# Engineering an antibody Fv against a cytidine deaminase

The antibody covered a mixed surface on a cytidine deaminase from Spirochaetota: the amino terminus, the helix that follows it, and neighbouring strands and loops, where hydrophobic side chains lay among polar and charged ones.

Target sequence: MIDFAVEAGRKSYSPYSQFRVGAALLTASGNVFTGCNIENRSYSPTVCAERVAIFKAVSESESDIIALAVVGLDCDYPLPPCGVCRQVLSEFSKNAVVIMAGRDTSVFKTATISDLLPFDALDDLKV

Starting Fv: VH: EVQLVQSGAEVKKPGSSVKVSCKASGGTSPIYTISWVRQAPGQGLEWMGGILSRSGKTNYAQKFQGRVTITADESTSTAYMELSSLRSEDTAVYYCARRDIIGPEIESWGQGTLVTVSS VL: NFMLTQPHSVSESPGKTVTISCTRSSGSIRRYGVYWYQQRPGSAPTTVIYRNDQRPSGVPDRFSGSIDSSSNSASLTISGLKTEDEADYYCQSTGKIPIRLVFGGGTKLTVL

Structure prediction before any mutation:
Amino acid sequence: MIDFAVEAGRKSYSPYSQFRVGAALLTASGNVFTGCNIENRSYSPTVCAERVAIFKAVSESESDIIALAVVGLDCDYPLPPCGVCRQVLSEFSKNAVVIMAGRDTSVFKTATISDLLPFDALDDLKV
Amino acid sequence: EVQLVQSGAEVKKPGSSVKVSCKASGGTSPIYTISWVRQAPGQGLEWMGGILSRSGKTNYAQKFQGRVTITADESTSTAYMELSSLRSEDTAVYYCARRDIIGPEIESWGQGTLVTVSS
Amino acid sequence: NFMLTQPHSVSESPGKTVTISCTRSSGSIRRYGVYWYQQRPGSAPTTVIYRNDQRPSGVPDRFSGSIDSSSNSASLTISGLKTEDEADYYCQSTGKIPIRLVFGGGTKLTVL
Repeated sequence: MIDFAVEAGRKSYSPYSQFRVGAALLTASGNVFTGCNIENRSYSPTVCAERVAIFKAVSESESDIIALAVVGLDCDYPLPPCGVCRQVLSEFSKNAVVIMAGRDTSVFKTATISDLLPFDALDDLKV
Repeated sequence: EVQLVQSGAEVKKPGSSVKVSCKASGGTSPIYTISWVRQAPGQGLEWMGGILSRSGKTNYAQKFQGRVTITADESTSTAYMELSSLRSEDTAVYYCARRDIIGPEIESWGQGTLVTVSS
Repeated sequence: NFMLTQPHSVSESPGKTVTISCTRSSGSIRRYGVYWYQQRPGSAPTTVIYRNDQRPSGVPDRFSGSIDSSSNSASLTISGLKTEDEADYYCQSTGKIPIRLVFGGGTKLTVL
């Protein structure tokens, strides 16, 4: 999964930050979906790599997510997903494994989405 | 590093079934695949099927569909492959291979299990 | 479905360089990726290249992998050939379902 995320991150549109991010997710059916960050000059319309991958999967009726990898190609530490991406992922899984890596993909961290979004006040609203 | 230990060699009669086990030790990946690959004497590697951890999703090669069943017991870190309606052409070495799909995506291979089908 | 085609055998002298090809019949070989396995007689296969061009720890750097997208093929290149490199070599790839593996027919490398 990390290598899929690295390859996806090479396609990043990040001219404003110079910070490339790739993501890969795995559904329960065994399918893989990838994404890269897509920046906008006004910043707030920017879409994170994780959300690109999630939106691709859900738009193909693949919403049972068991793992998500995120890789910062230009950082020296395991890149965690931002809070918005954690919230979006939590919509589709309680126990998805999140894999976090940086430039050195041999050094990575794993956590569950519930570890990354503790005390989820909105969890009772999920269908 | 993951180590895979398979069950011992078996001699079977045509029409019977065989169940080969594959026990993993030392692996820490939460998500992986187990593939079963066979090799007839003097022949190449032939993928039979596989199972995805967590979901338990299986996939089988069309040639073996209906004859092969792959299962896993995560509590014992053991995968199983059962091949039914054995024929003499099923004589082969049967390998399990585990791929960590997080990364790096390197297979660990079991030592192989010789299954001989003879009348 | 797709197939991976390898030459049946290749040979070369010690110290020289050999290249083993692996051609995918349909679907992008770069997108789905290629793995290379070495199998010595009587032994289980071992990984020498994963994800097109990556070497596992302990694999000598004289083993390298590459992709040619225009011919939809992968290559395993072994430089500085040694007699211990004599083995069967298999390429492997996947399709849309990553747990479904396809192997090439294998290539017997002889070091003369």

The effect of each mutation was inferred from a prediction of the interface, so structures and outcomes alike were computed rather than measured. Binder residues are marked HC (heavy chain) or LC (light chain) and numbered sequentially along each chain; unmarked residues belong to the target. Each round was compared with the parent, the best design up to that point.

## Round 1: HC p.Glu105Asn + LC p.Arg51Tyr

HC Glu105, in CDR-H3, hydrogen-bonded to the Met1 backbone but lay near the similarly charged Asp3. LC Arg51, in CDR-L2, rested against Asp3 and Phe4. The pair was a predicted improvement and became the parent.

HC Asn105 only grazed Met1, LC Tyr51 kept the Asp3 contact, and HC Ile101 settled against Met1. Relief of charge repulsion was a plausible cause, although neither mutation was tested alone.

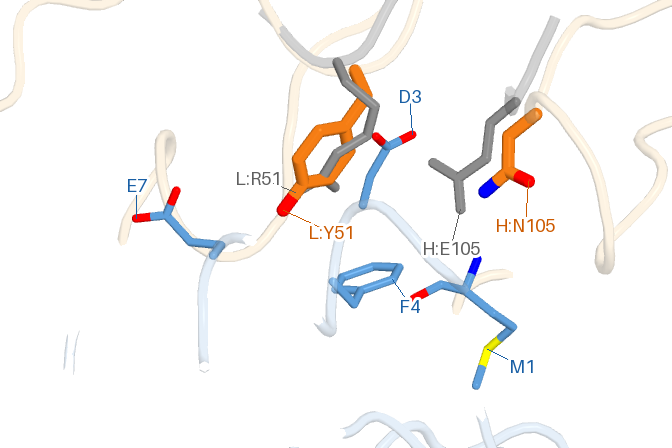
LC p.Arg51Tyr + HC p.Glu105Asn, with old side chains in gray, new ones in orange, and target Met1, Asp3, Phe4 and Glu7 in blue. These views use one predicted model apiece and draw its polar contacts as dashes; some don't hold up in repeat predictions, and the text doesn't count them.

## Round 2: LC p.Tyr50Phe

The framework residue LC Tyr50 brushed Asp3. The predicted outcome was essentially no change in affinity, and the parent was kept. LC Phe50 had no stable target contact, suggesting that the hydroxyl had contributed little.

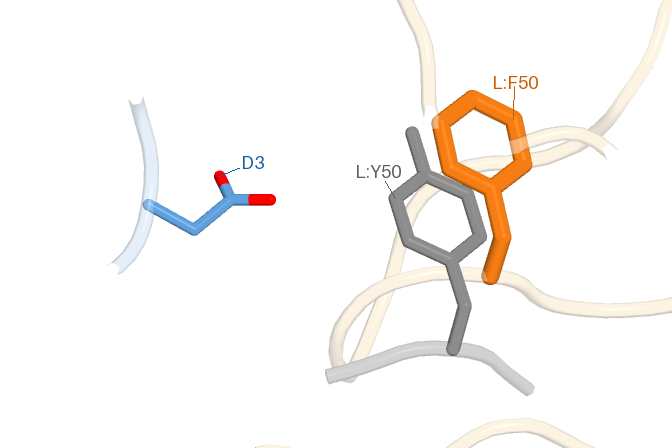
LC p.Tyr50Phe beside target Asp3.

## Round 3: HC p.Ile101Leu

HC Ile101, in CDR-H3, lay against Met1 and shared a backbone hydrogen bond with it. Predicted engagement of the target intensified, and the mutation was carried forward.

HC Leu101 kept the bond but lost the packing, while HC Ile31 drew away from Ile66. These contacts did not explain the gain.

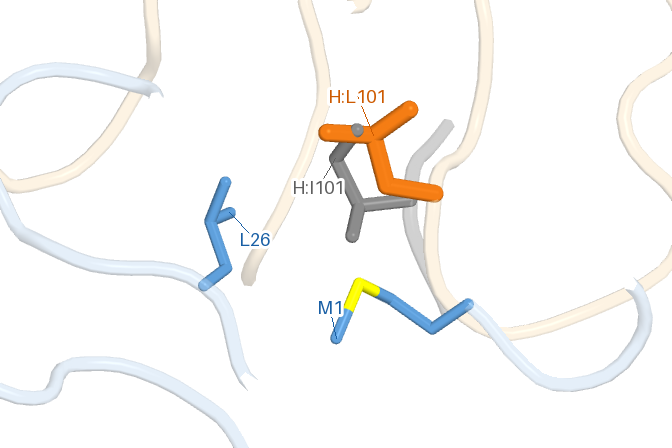
HC p.Ile101Leu with target Met1 and Leu26.

## Round 4: LC p.Arg31Tyr + LC p.Pro98Trp

LC Arg31, in CDR-L1, skimmed Phe4 and Glu7, while LC Pro98, in CDR-L3, sat against Val32. The variant was a predicted regression and was set aside.

Yet LC Tyr31 hydrogen-bonded to Thr34, LC Trp98 added Phe4 packing and a backbone bond to Gly30, and LC Tyr51 reached Phe4 and Glu7. The richer contacts left the loss unexplained; one of the bulky rings may have fitted poorly.

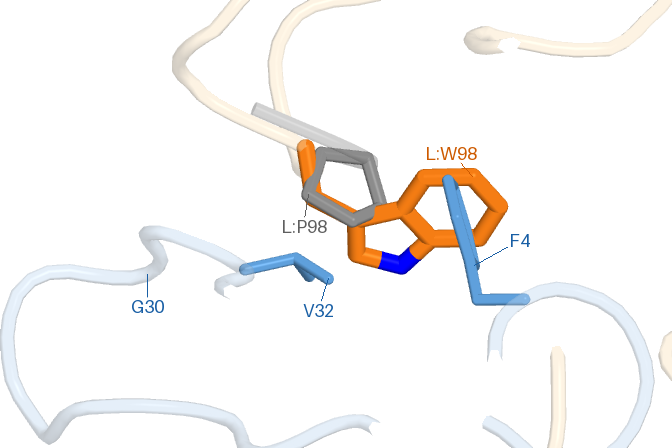
LC p.Pro98Trp with target Phe4, Gly30 and Val32.

## Round 5: HC p.Leu52Ile

HC Leu52, in CDR-H2, nestled against Leu26 and Ile66. The prediction was a loss of affinity, so leucine stayed.

HC Ile52 met those residues only lightly, although HC Arg54 and HC Ser55 gained packing. Moving the branch closer to the backbone probably spoiled the fit to this hydrophobic patch.

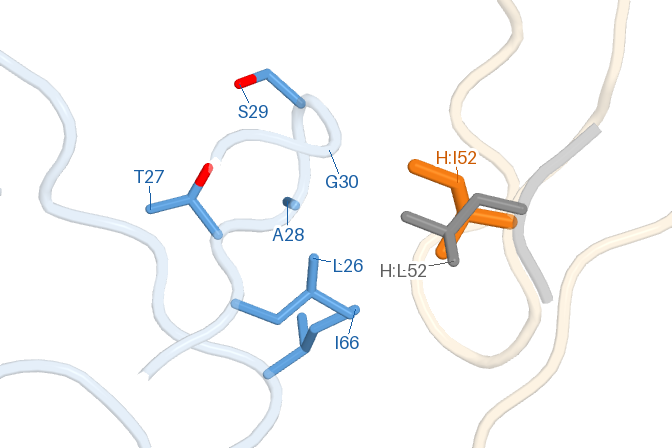
HC p.Leu52Ile with target Leu26 through Gly30 and Ile66.

## Round 6: HC p.Lys57Leu + LC p.Tyr51Gln

HC Lys57, in CDR-H2, leaned on Ser29, and LC Tyr51 on Asp3. Modelled engagement waned, and neither mutation was kept.

Both contacts survived, and LC Gln51 even added a hydrogen bond to Asp3. Losing the aromatic ring or the lysine's charge may have mattered, but the contacts offered no clear cause.

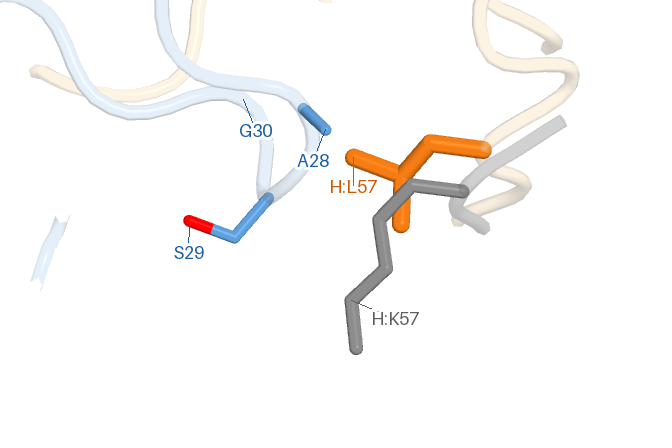
HC p.Lys57Leu with target Ala28, Ser29 and Gly30.

## Round 7: HC p.Ile102Glu

HC Ile102, in CDR-H3, lay against Ile99. Computed binding regressed from that of the parent, which was retained.

HC Glu102 contacted both Ile99 and Phe108. A carboxylate among such nonpolar side chains probably gave up water without finding a compensating partner.

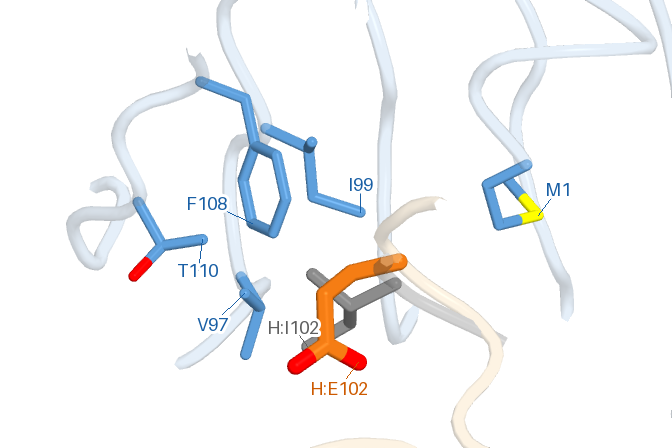
HC p.Ile102Glu with target Met1, Val97, Ile99, Phe108 and Thr110.

## Round 8: LC p.Lys96Arg + LC p.Pro98Ile

In CDR-L3, LC Lys96 made glancing contact with Gly30, Asn31 and Val32, and LC Pro98 rested on Val32. The predicted outcome was a large gain of affinity, and both mutations entered the parent.

LC Arg96 lay along Asn31, Val32 and Phe33, forming a hydrogen bond to Asn31, a backbone bond to Val32 and a salt bridge to Glu60. LC Ile98 fitted against Phe4, Leu26 and Val32 and made a backbone bond to Gly30. LC Tyr51 and HC Ile31 also gained packing.

The loop probably benefited from pairing with the target strand, since replacing proline frees a backbone NH, and from covering hydrophobic surface. This round could not divide the credit.

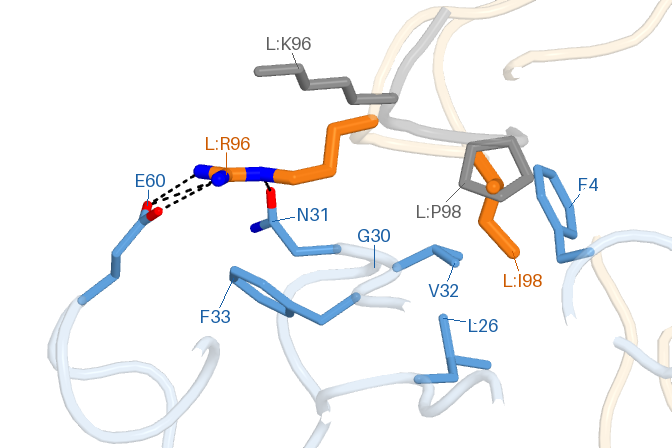
LC p.Lys96Arg + LC p.Pro98Ile with target Phe4, Leu26, Gly30 through Phe33, and Glu60.

## Round 9: LC p.Tyr32Gly + LC p.Arg96His

LC Tyr32, in CDR-L1, grazed Phe4, while LC Arg96 held the Asn31–Phe33 strand and Glu60. Predicted engagement weakened, and the parent stood.

LC His96 kept only the backbone bond to Val32, LC Gly32 still grazed Phe4, and LC Ile98 lost Leu26. Histidine may have fitted poorly, or glycine may have loosened its loop.

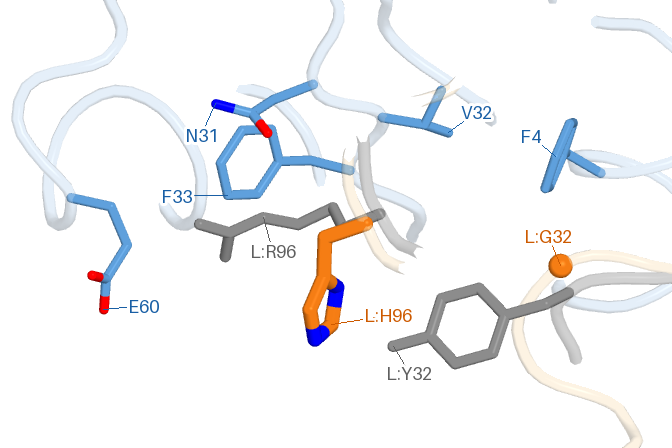
LC p.Arg96His + LC p.Tyr32Gly with target Phe4, Asn31, Val32, Phe33 and Glu60.

## Round 10: HC p.Leu101Phe + LC p.Arg96Asn

HC Leu101 bonded to the Met1 backbone, and LC Arg96 spanned the strand and Glu60. Predicted binding showed no clear change from the parent, which was kept.

HC Phe101 added packing against Met1, whereas LC Asn96 retained only the Val32 backbone bond. Either the arginine's side-chain contacts were dispensable or the phenylalanine offset their loss.

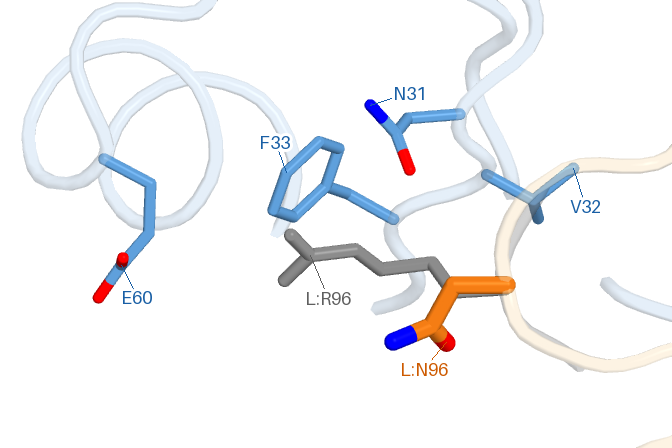
LC p.Arg96Asn with target Asn31, Val32, Phe33 and Glu60.

## Round 11: HC p.Ser53Glu

HC Ser53, in CDR-H2, scarcely reached Ile66. The prediction was about the same affinity, and serine stayed. HC Glu53 found no lasting partner on the target, so its charge probably remained in solvent.

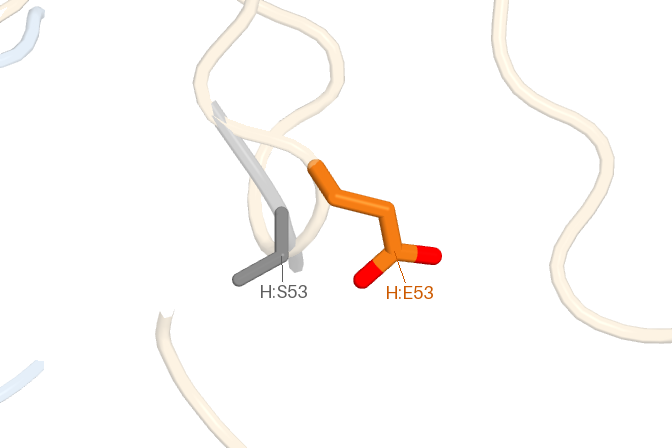
HC p.Ser53Glu, with no target residue close enough to draw.

## Round 12: HC p.Lys57Met + HC p.Asn105Ile

HC Lys57 rested on Ser29, and HC Asn105 lightly touched Met1 and Asp3. Computed engagement waned, and the pair was dropped.

HC Met57 kept Ser29 and HC Ile105 reached Phe4, but LC Ile98 lost Leu26 and LC Ile99 lost Gly30. The added hydrophobic contact may have come at the expense of CDR-L3's fit, though neither mutation could be singled out.

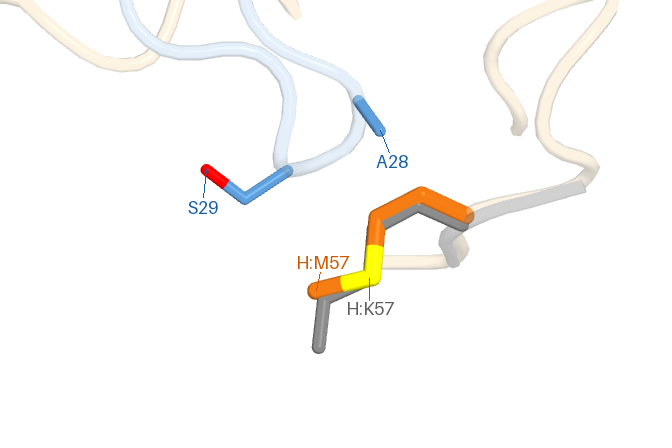
HC p.Lys57Met with target Ala28 and Ser29.

## Round 13: HC p.Pro30Met

HC Pro30, in CDR-H1, just reached Val97. The variant was predicted to be level with the parent and was not adopted.

HC Met30 packed against Val97 while HC Ile102 lost that contact, so one hydrophobic contact may simply have replaced another.

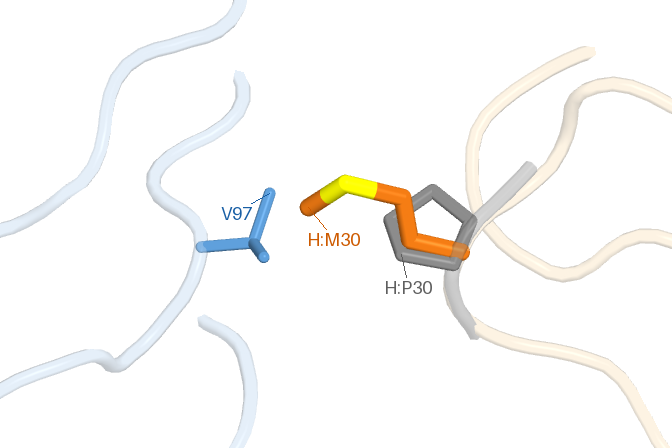
HC p.Pro30Met beside target Val97.

## Round 14: HC p.Leu101Gly

HC Leu101 held Met1 through a backbone hydrogen bond. The predicted outcome was a loss of affinity, and leucine was retained.

HC Gly101 preserved the bond, but HC Ile31 lost Ile66 and HC Ile102 exchanged Val97 for Thr110. A substantial side chain here probably helped to position CDR-H3, which glycine would leave more flexible.

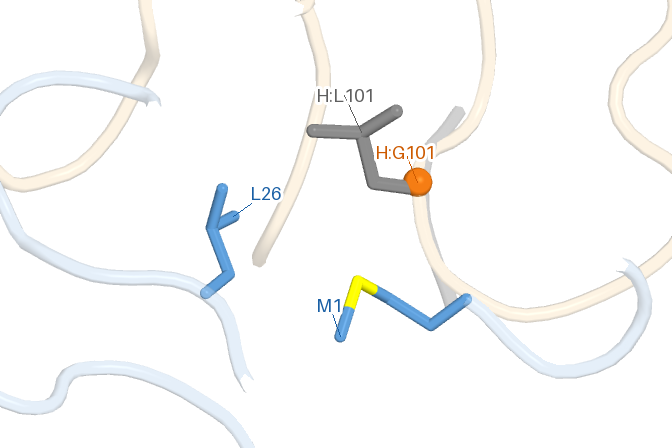
HC p.Leu101Gly with target Met1 and Leu26.

## Round 15: LC p.Ile98Met

LC Ile98 contacted Phe4, Leu26 and Val32 and bonded to the Gly30 backbone. Modelled engagement diminished, so isoleucine stayed.

LC Met98 kept all of these except Phe4. The flexible, unbranched chain probably filled the patch less snugly.

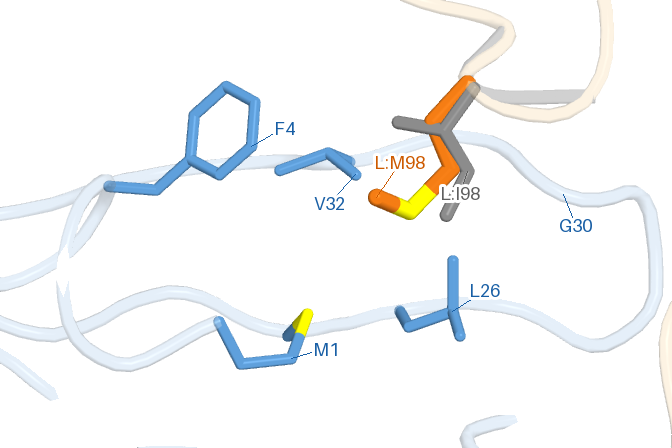
LC p.Ile98Met with target Met1, Phe4, Leu26, Gly30 and Val32.

## Round 16: LC p.Arg31Glu

LC Arg31 had only a marginal contact with Phe4. The mutation was a predicted improvement on the parent and was carried forward.

LC Glu31 formed a salt bridge with Lys11. Reversing the charge probably turned a poorly used position into a complement for this basic helix residue.

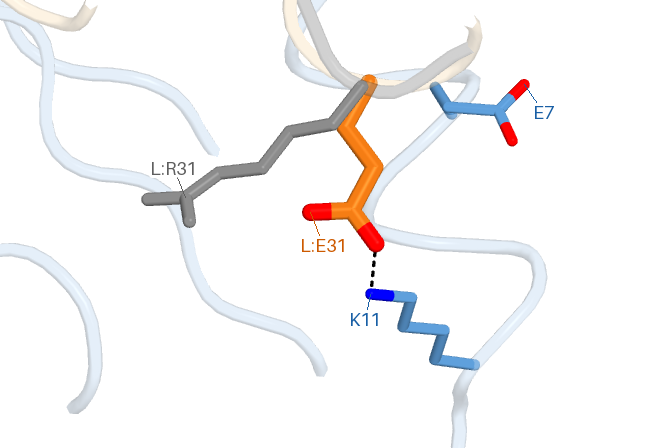
LC p.Arg31Glu with target Glu7 and Lys11.

## Round 17: LC p.Arg96Gln

LC Arg96 lay along the Asn31–Phe33 strand and paired with Glu60. Predicted engagement persisted essentially unchanged, and the parent was kept.

LC Gln96 lost the salt bridge but still packed against Asn31 and Phe33 and bonded to the Val32 backbone. The charge pair therefore appeared dispensable.

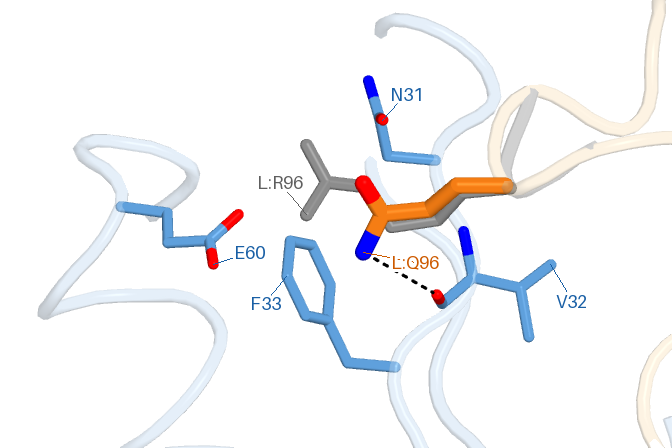
LC p.Arg96Gln with target Asn31, Val32, Phe33 and Glu60.

## The resulting Fv

The best design was that of round 16, predicted to bind far better than the start, with a confidently modelled interface. It carried HC p.Ile101Leu + HC p.Glu105Asn + LC p.Arg31Glu + LC p.Arg51Tyr + LC p.Lys96Arg + LC p.Pro98Ile.

Final Fv: VH: EVQLVQSGAEVKKPGSSVKVSCKASGGTSPIYTISWVRQAPGQGLEWMGGILSRSGKTNYAQKFQGRVTITADESTSTAYMELSSLRSEDTAVYYCARRDLIGPNIESWGQGTLVTVSS VL: NFMLTQPHSVSESPGKTVTISCTRSSGSIREYGVYWYQQRPGSAPTTVIYYNDQRPSGVPDRFSGSIDSSSNSASLTISGLKTEDEADYYCQSTGRIIIRLVFGGGTKLTVL

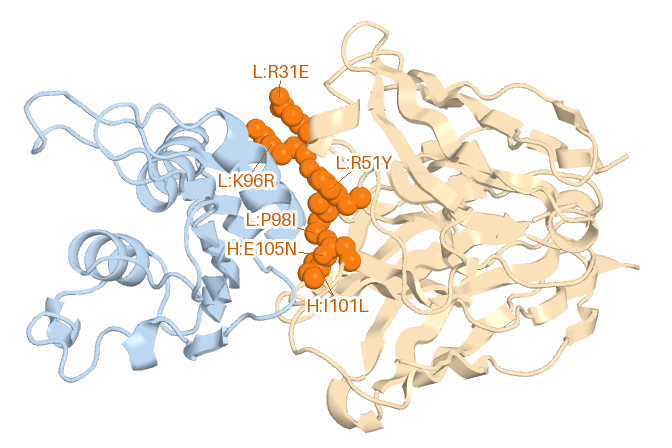
The whole final complex, with the target in pale blue, the binder in pale orange, and side chains that differ from the start as orange spheres.

## What the target wanted from a binder

The predictions favored aliphatic side chains of particular shapes on the hydrophobic surface: LC Ile98 against Phe4, Leu26 and Val32, HC Leu52 against Ile66, and HC Ile102 against Val97 and Ile99. Backbone hydrogen bonds tied CDR-L3 to Gly30 and Val32, and CDR-H3 to Met1. Arginine and glutamine served about equally at LC 96, while leucine outperformed isoleucine and glycine at HC 101.

Along the helix, the predictions favored an acid at LC 31 facing Lys11 and, as a pair, neutral HC Asn105 and aromatic LC Tyr51 near Asp3. HC 30, HC 53 and LC 50 tolerated the substitutions tried.

They disfavored an acid at HC 102, glycine at HC 101, and even the conservative changes to isoleucine at HC 52 and methionine at LC 98. Hydrophobic replacements of HC Lys57 also fared worse, though only tested alongside other mutations. Added contacts alone were an unreliable guide to predicted affinity.